# Nanobody mutations against a restriction-modification system control element

The target is a bacterial restriction-modification system control element: MGTHSPLIGYLNTSIFTSVKKNKILVQIGENIRVARLKQNLSQEQLSFKAGLDRSYVGGVERGERNIAAVNLIKIAEALNIKPALLLNDVSSHKEK

The starting nanobody, numbered sequentially rather than by an antibody scheme: EVQLVESGGGLVQAGGSLRLSCVASGIDISLRVLAWYRQPPGNERDWVATIGPRGTYYADSVKGRFTVSRDNAKNTLYLQMNSLEPEDTATYYCWDDDHEIWGQGTLVTVSS

The two are predicted to dock like this:
């Protein structure tokens, strides 16, 4: 890691700012995970209720998958919440 | 192997305070989603609080009274419980959502 390294090879021994998840997907995933935890549901239970693969739901929650809009709706319905709540405080514009 | 060990439970009078600890081993807690749950005697396990990378989240029944935090240097999750009420009596569990691991639980009894 560092504030300045242009050479990726030697950065490899230090850090990790070169691997970056999409902030929007991370924010959406955390909203889903918190809503699921609030209802005392495992990822498997949420996946079953939503009709989605557990690996897909897990990846969405970790911000690793770009959730399809239809699947966002399925998850919201499984959680019995409005889909808009899964987009709370989601923004791409904040750099600092 | 990932393990979570809760401590700090005990008997306390209403209005009192306790701090629960959950010491983790086998993982680094610094960026993980971790939660506290509680199971009142004879009842279902209820969500209490979650700490994630973006912040902390609380059940309405504990908001303003309980604070979840973590000490990355000690690899420990905390639940500070203030203004305790008899309804807070429960076994408290910490949960690592990524590994789906529970701790063993620590009993909190709040007497009136």
């Amino acid at each position: 890691m560092g504030t300045h390294s242009p050479l990726i090879g030697y950065l490899n021994t230090s850090i990790f700012t070169s691997v970056k998840k999409n902030k929007i997907l991370v924010q959406i995933g955390e909203n889903i995970r918190v809503a699921r935890l609030k209802q005392n549901l495992s990822q498997e239970q949420l996946s079953f209720k939503a009709g989605l693969d557990r690996s897909y739901v897990g990846g969405v929650e970790r911000g690793e998958r770009n959730i399809a809009a239809v699947n966002l709706i399925k998850i919201a319905e499984a959680l019995n919440i409005k889909p808009a709540l899964l987009l709370n405080d989601v923004s791409s514009h904040k750099e600092k | 192997e990932v393990q979570l060990v809760e401590s700090g439970g005990g008997l306390v009078q209403a209005g009192g305070s306790l701090r629960l600890s959950c010491v983790a081993s086998g993982i680094d807690i610094s960026l993980r989603v971790l939660a506290w749950y509680r199971q009142p005697p004879g009842n279902e396990r209820d969500w209490v609080a979650t700490i994630g990378p973006r912040g902390t989240y609380y059940a309405d029944s504990v908001k303003g009274r309980f604070t979840v935090s973590r000490d990355n240097a000690k690899n420990t999750l905390y639940l500070q419980m203030n203004s305790l009420e008899p309804e807070d009596t429960a076994t408290y569990y910490c949960w690592d959502d990524d590994h789906e691991i529970w701790g063993q639980g620590t009993l909190v009894t709040v007497s009136s």

All structures and binding outcomes here are computed predictions, not measurements.

1. The mutation is D97E, in CDR3. The binder's D97 forms salt bridges with target R33 and R36, rests against R33 and L37, and lies near the like-charged E61. Applied to the starting design, D97E yields a far looser predicted binder. The variant has no reliable pose. Glutamate keeps the charge but adds a methylene, so the site probably cares about reach as well as charge.

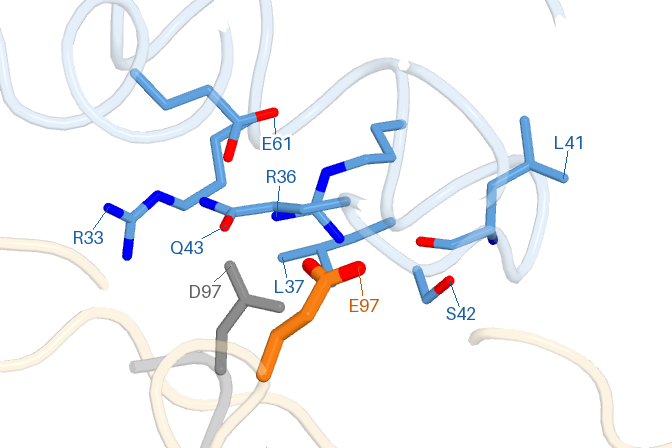
D97E laid onto the earlier design's pose near target R33, R36, L37 and E61, with the old side chain gray, the new one orange and target residues blue. Here and below, any dashes link polar atoms that lie close in one sampled model; the discussion ignores those that don't recur across predictions.

2. Next come R54T, D97W and D98E. The binder's R54, in CDR2, lies against target Q27 and E30, holds E30 by a salt bridge and a backbone hydrogen bond, and hydrogen-bonds to N31. D97 and D98 both pair with target R33. For this variant, the predicted strength of binding shrinks sharply. No dependable pose emerges. Burdening the arginine site with an uncharged indole is a plausible cause, though the mutations cannot be separated.

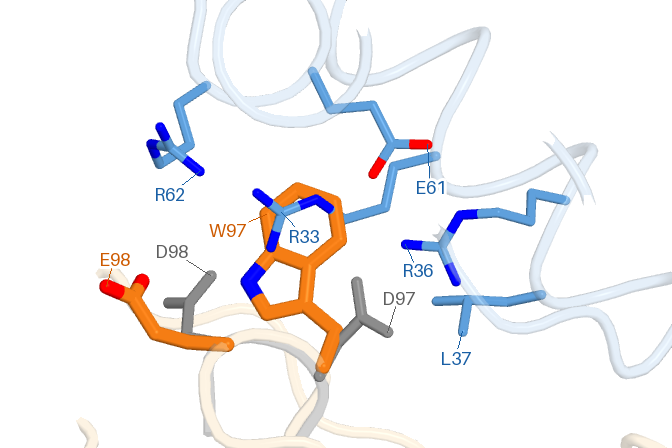
D97W and D98E on the earlier design's pose, near target R33, R36, L37, E61 and R62.

3. This variant combines Y57I, D97Q and D98E. The binder's Y57, in CDR2, hydrogen-bonds to target E30 and leans on V34, while the aspartates engage R33. Applied to the best design so far, the set strongly disfavors predicted binding. Its placement is uncertain, but isoleucine has no hydroxyl to offer E30 and glutamine cannot form salt bridges, so either loss could matter.

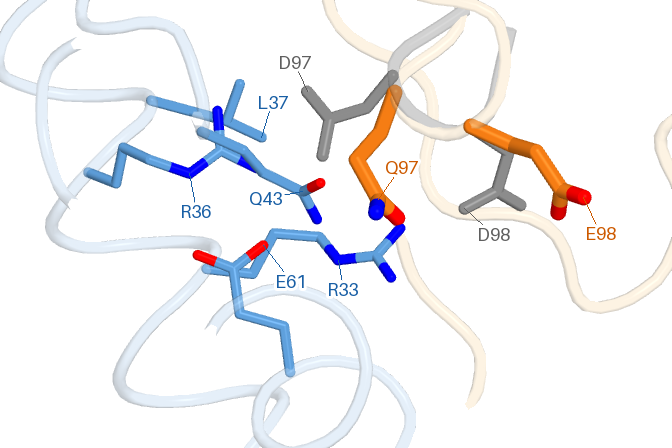
D97Q and D98E on the earlier design's pose, near target R33, R36, L37, Q43 and E61.

4. The binder is modified through V33K, R54T and Y57F. Its V33, in CDR1, sits against target R33, and its R54 and Y57 both bond to E30. Predicted affinity falls steeply, and the complex is poorly defined. Lysine would bring a positive charge up to an arginine, while the other mutations remove side-chain bonds to E30. Evidently keeping D97 is not enough on its own.

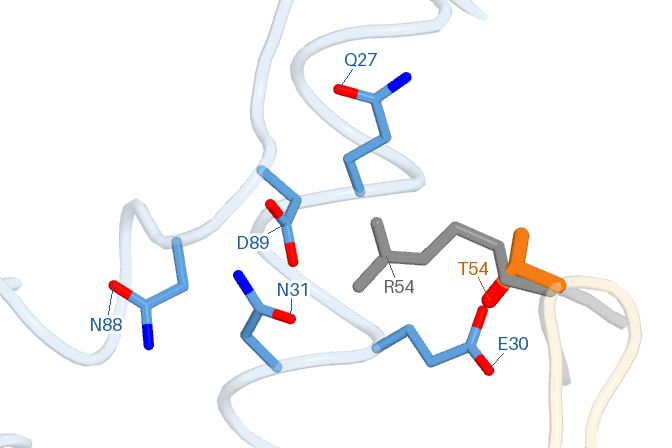
R54T on the earlier design's pose, near target Q27, E30 and N31.

5. V33I, Y57W and D97Y enlarge the binder side chains that meet target R33, E30 and V34, and the R33/R36 pair, respectively. With these, the binder is predicted to hold the target much less firmly. There is no trustworthy pose to inspect. Crowding is possible, but losing the carboxylate at 97 may be explanation enough.

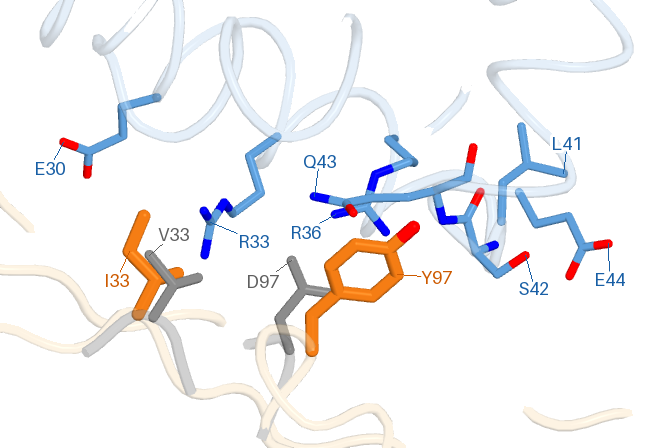
D97Y and V33I on the earlier design's pose, near target E30, R33, R36 and Q43.

6. Here the mutations are R54S, G55K and D98G. The binder's R54 and D98 pair with target E30 and R33, and G55 only grazes E30. If they go in, the best design so far remains the better predicted binder. The pose shifts: K55 hydrogen-bonds to target Q27, S54 hardly reaches E30, and G98 has no steady partner. The binder's E100 also loses its salt bridge to target R54. The new hydrogen bond seems poor compensation for the lost charge pairs.

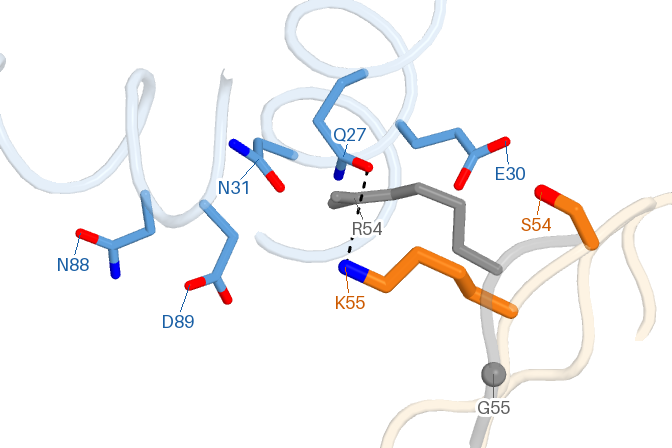
R54S and G55K beside target Q27, E30 and N31.

7. R54F, D98N and E100Q neutralize binder residues that form salt bridges with target E30, R33 and R54, respectively. Together they yield a much looser predicted binder. F54 lies against target V26, Q27 and E30 and keeps the backbone bond to E30. N98 still hydrogen-bonds to R33, but Q100 only brushes S42 and Q43. Since the ring finds a reasonable seat, I suspect the lost CDR3 charges, though none is tested alone.

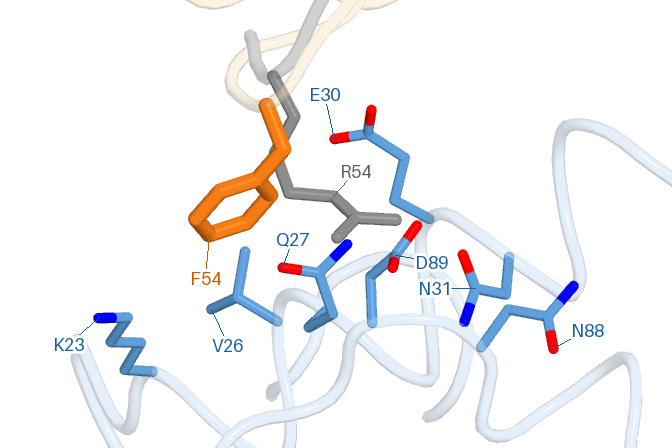
R54F beside target K23, V26, Q27, E30 and N31.

8. Now take T50F, Y57E and D97M. The binder's T50, in CDR2, lightly touches target V34 and L37, Y57 bonds to E30, and D97 bridges R33 and R36. For this variant, predicted binding strength drops a long way, with no settled pose. Each mutation is suspect: phenylalanine may not fit, glutamate would face the acidic E30, and methionine offers the arginines no charge.

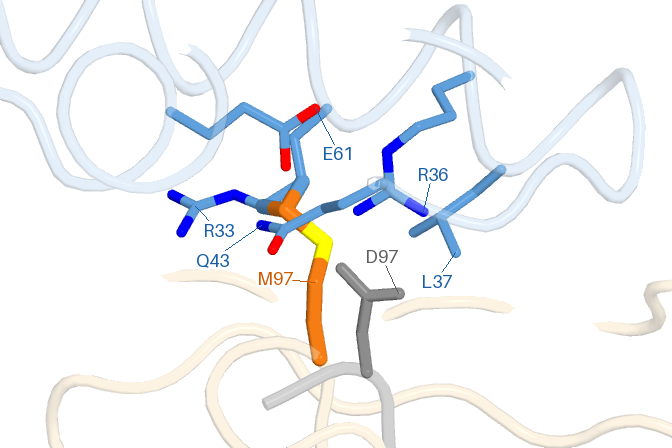
D97M beside target R33, R36, L37, Q43 and E61.

9. G52A joins Y57I and D97E. The binder's G52, in CDR2, just skims target E30, Y57 contacts E30 and V34, and D97 sits at the arginine pair. The combination heavily disfavors predicted binding and leaves the docking unresolved. D97E does as much alone, so we learn little about the other mutations.

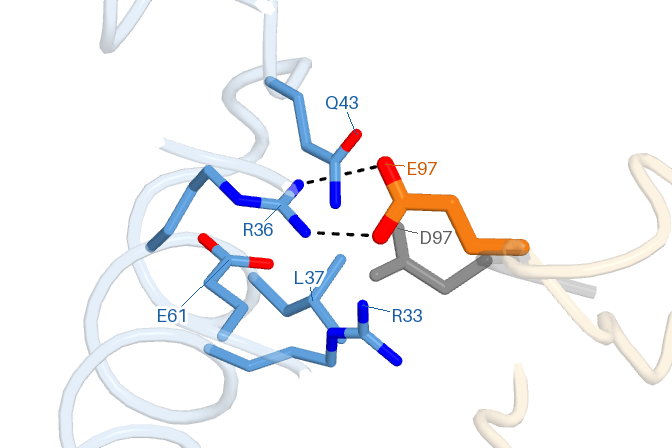
D97E beside target R33, R36, L37, Q43 and E61.

10. The binder is modified through L31G, P53L and R54G. Its L31, in CDR1, has no steady target contact, P53 is at the margin of target E30, and R54 engages Q27, E30 and N31. Predicted affinity rises, and this becomes the best design so far.

G31 remains out of contact and G54 only grazes E30, but the backbone of L53 now hydrogen-bonds to E30. The binder's Y57 also settles against E30, while its Y37 no longer rests on target N40. Replacing proline frees a backbone NH, which may suit the carboxylate, although no mutation is isolated. The salt bridge from the binder's R54 is dispensable in this setting.

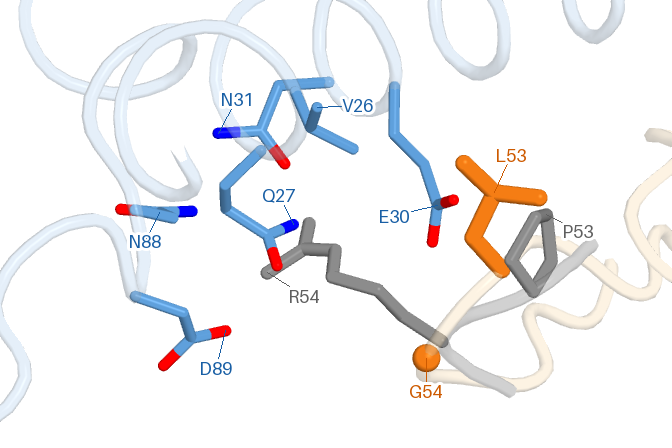
R54G and P53L beside target V26, Q27, E30 and N31.

11. D97E is applied to the new background, where the binder's D97 still contacts target R33, R36 and L37. With it, the binder is predicted to hold the target far less firmly. E97 keeps both salt bridges and stays near E61, but lies against Q43 instead of R33 and L37. Elsewhere, D98 loses target R33, and the framework residues Y37 and R45 lose their hydrogen bonds to target L37 and N40. The longer side chain apparently reaches the arginines at the expense of the surrounding fit.

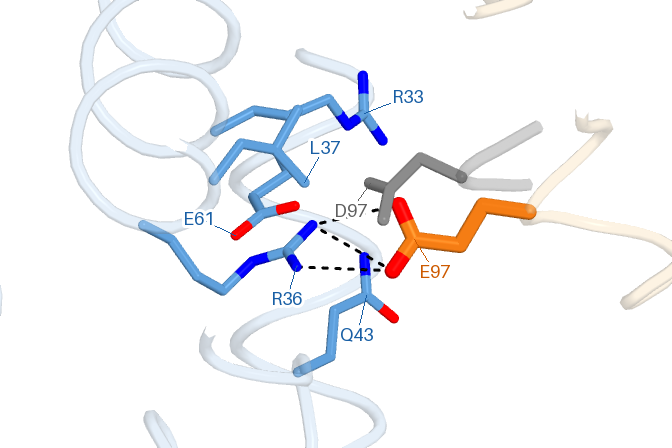
D97E beside target R33, R36, L37, Q43 and E61.

12. D97L replaces the binder's carboxylate at target R33 and R36 with a branched hydrocarbon of similar shape. If it goes in, the best design so far remains much the better predicted binder. The variant cannot be placed with confidence. Leucine might suit target L37, but it would leave the arginines without this partner, so shape alone seems insufficient.

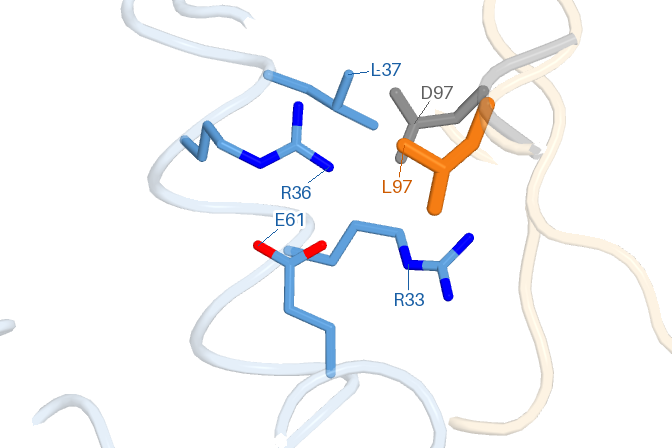
D97L on the earlier design's pose, near target R33, R36, L37 and E61.

13. G52E, D97N and D98T change the binder's glycine beside target E30 and the aspartates paired with R33. They yield a far looser predicted binder, with no credible pose. Asparagine preserves the length of aspartate without its charge, but this is not a clean test, because D98 also goes and a new acid is introduced near E30.

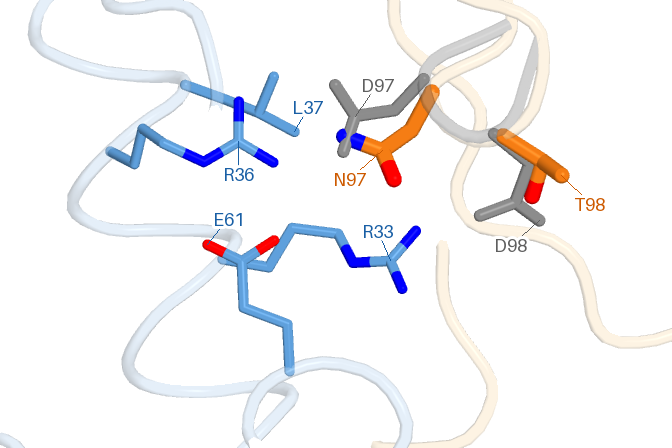
D97N and D98T on the earlier design's pose, near target R33, R36, L37 and E61.

14. G52P puts a rigid ring where the binder's glycine makes only glancing contact with target E30. For this variant, the predicted strength of binding shrinks. P52 actually lies more closely against E30, so the contacts do not explain the loss. The loop may need glycine's small size or backbone freedom.

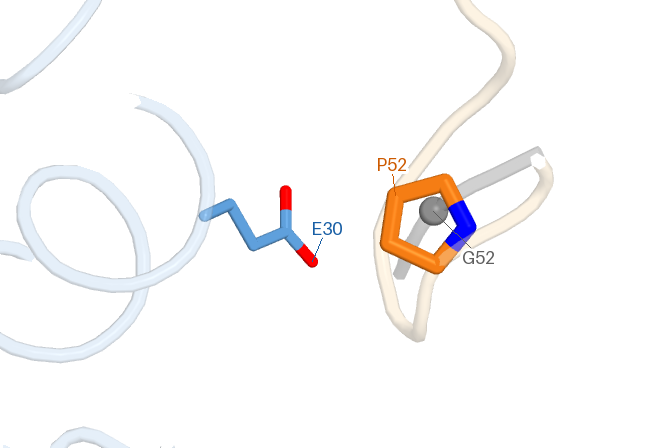
G52P beside target E30.

15. The next set is L53I, Y57F and E100R. The binder's L53 backbone and Y57 both hydrogen-bond to target E30, and E100 pairs with target R54. Applied to the best design so far, the set disfavors predicted binding. I53 keeps the backbone bond and adds contact with target V26, and the binder's T50 closes on V34. However, F57 lies on E30 and V34 without a hydrogen bond, and R100 merely brushes S42. The lost polar interactions probably outweigh the added packing.

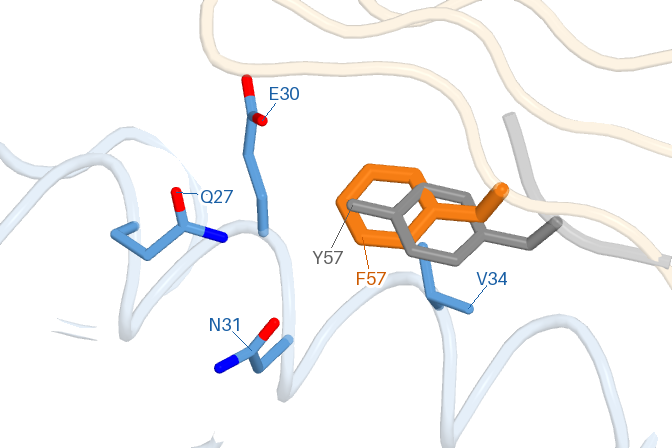
Y57F beside target Q27, E30, N31 and V34.

16. The binder is modified through D97Y alone, replacing the aspartate that meets target R33, R36 and L37. Its predicted affinity falls sharply, and no reliable pose is found. An aromatic ring can stack on arginine, but here that appears to be no substitute for a compact negative charge.

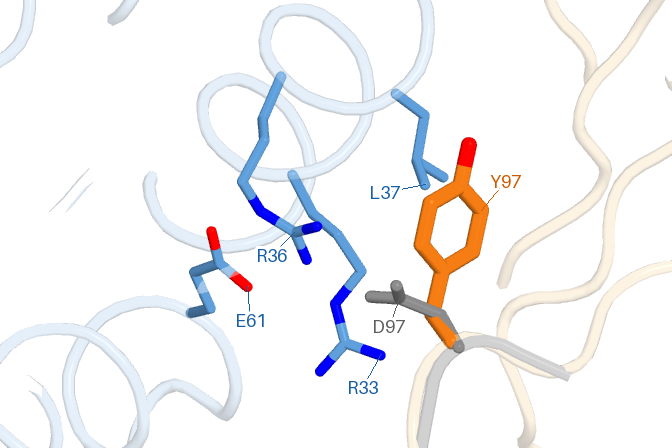
D97Y on the earlier design's pose, near target R33, R36, L37 and E61.

17. G54W places a large indole where the binder's glycine scarcely touches target E30. With it, the binder is predicted to hold the target more firmly, and the mutation is carried forward. W54 lies against target K23, Q27 and K94, and its backbone hydrogen-bonds to E30. The gain probably comes from covering the aliphatic parts of those side chains and restoring the backbone bond. This also suggests that the aromatic ring was not the main problem in variant 7.

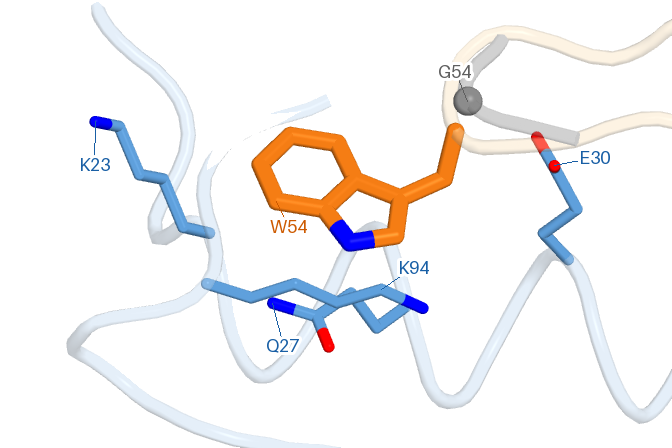
G54W beside target K23, Q27, E30 and K94.

18. T50R introduces a long, charged side chain where the binder's threonine lightly meets target V34 and L37. If it goes in, the best design so far remains by far the better predicted binder. The pose is undetermined. As with the phenylalanine in variant 8, there may be too little room, and this hydrophobic patch would also be a poor place to bury a charge.

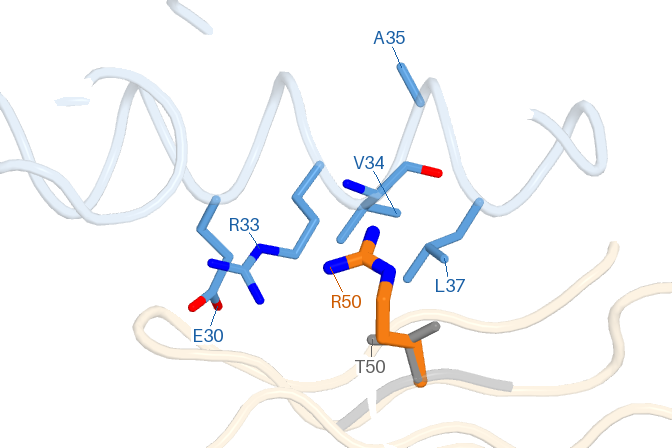
T50R on the earlier design's pose, near target E30, R33, V34, A35 and L37.

19. This variant carries R32D, W54V and W95Y. The binder's R32, in CDR1, has no steady target contact, W54 covers target K23, Q27 and K94, and W95, in CDR3, only skims L37. The mutations yield a tighter predicted binder and are kept. V54 lies against target V26 and E30 and retains the backbone bond, while Y95 packs onto L37. D32 has no steady contact. A closer hydrophobic fit may be responsible, or a more negative binder facing the target's arginines, but the contributions cannot be separated.

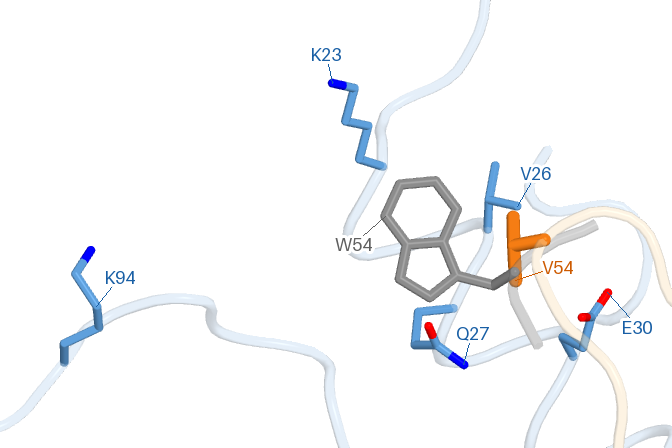
W54V beside target K23, V26, Q27, E30 and K94.

The best design overall is variant 19, with L31G, R32D, P53L, R54V and W95Y relative to the start. It has a confidently modelled interface and is predicted to bind far better than the starting nanobody.

Its sequence is: EVQLVESGGGLVQAGGSLRLSCVASGIDISGDVLAWYRQPPGNERDWVATIGLVGTYYADSVKGRFTVSRDNAKNTLYLQMNSLEPEDTATYYCYDDDHEIWGQGTLVTVSS

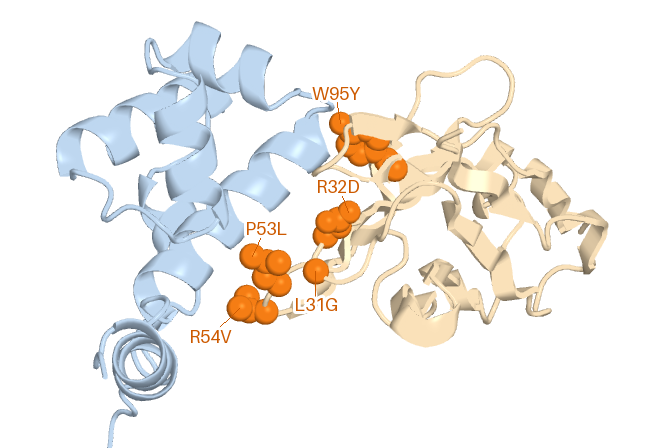
The final complex, with the target pale blue, the binder pale orange and side chains that differ from the start as orange spheres.

For this target, the predictions favor above all an aspartate at binder position 97, facing target R33 and R36. Every variant that replaces it fares far worse, even with glutamate. They also favor keeping D98 and E100 as acidic partners for target R33 and R54, although these are only changed in combinations.

Around target E30, the favored arrangement is hydrogen bonding from the backbone of binder residues 53 to 55 and from Y57. That goes with leucine at 53, glycine at 52 and 55, and a hydrophobic side chain at 54, either valine against target V26 or tryptophan reaching toward K23 and K94.

The target's V34 and L37 suit aromatic packing, supplied by the binder's W47, Y57 and Y95. Binder V33 rests on target R33, and the framework's Y37 and R45 hydrogen-bond to target L37 and N40. The predictions argue against lengthening or neutralizing residue 97, stripping the other CDR3 acids, putting proline at 52, or placing a large or charged side chain at 50.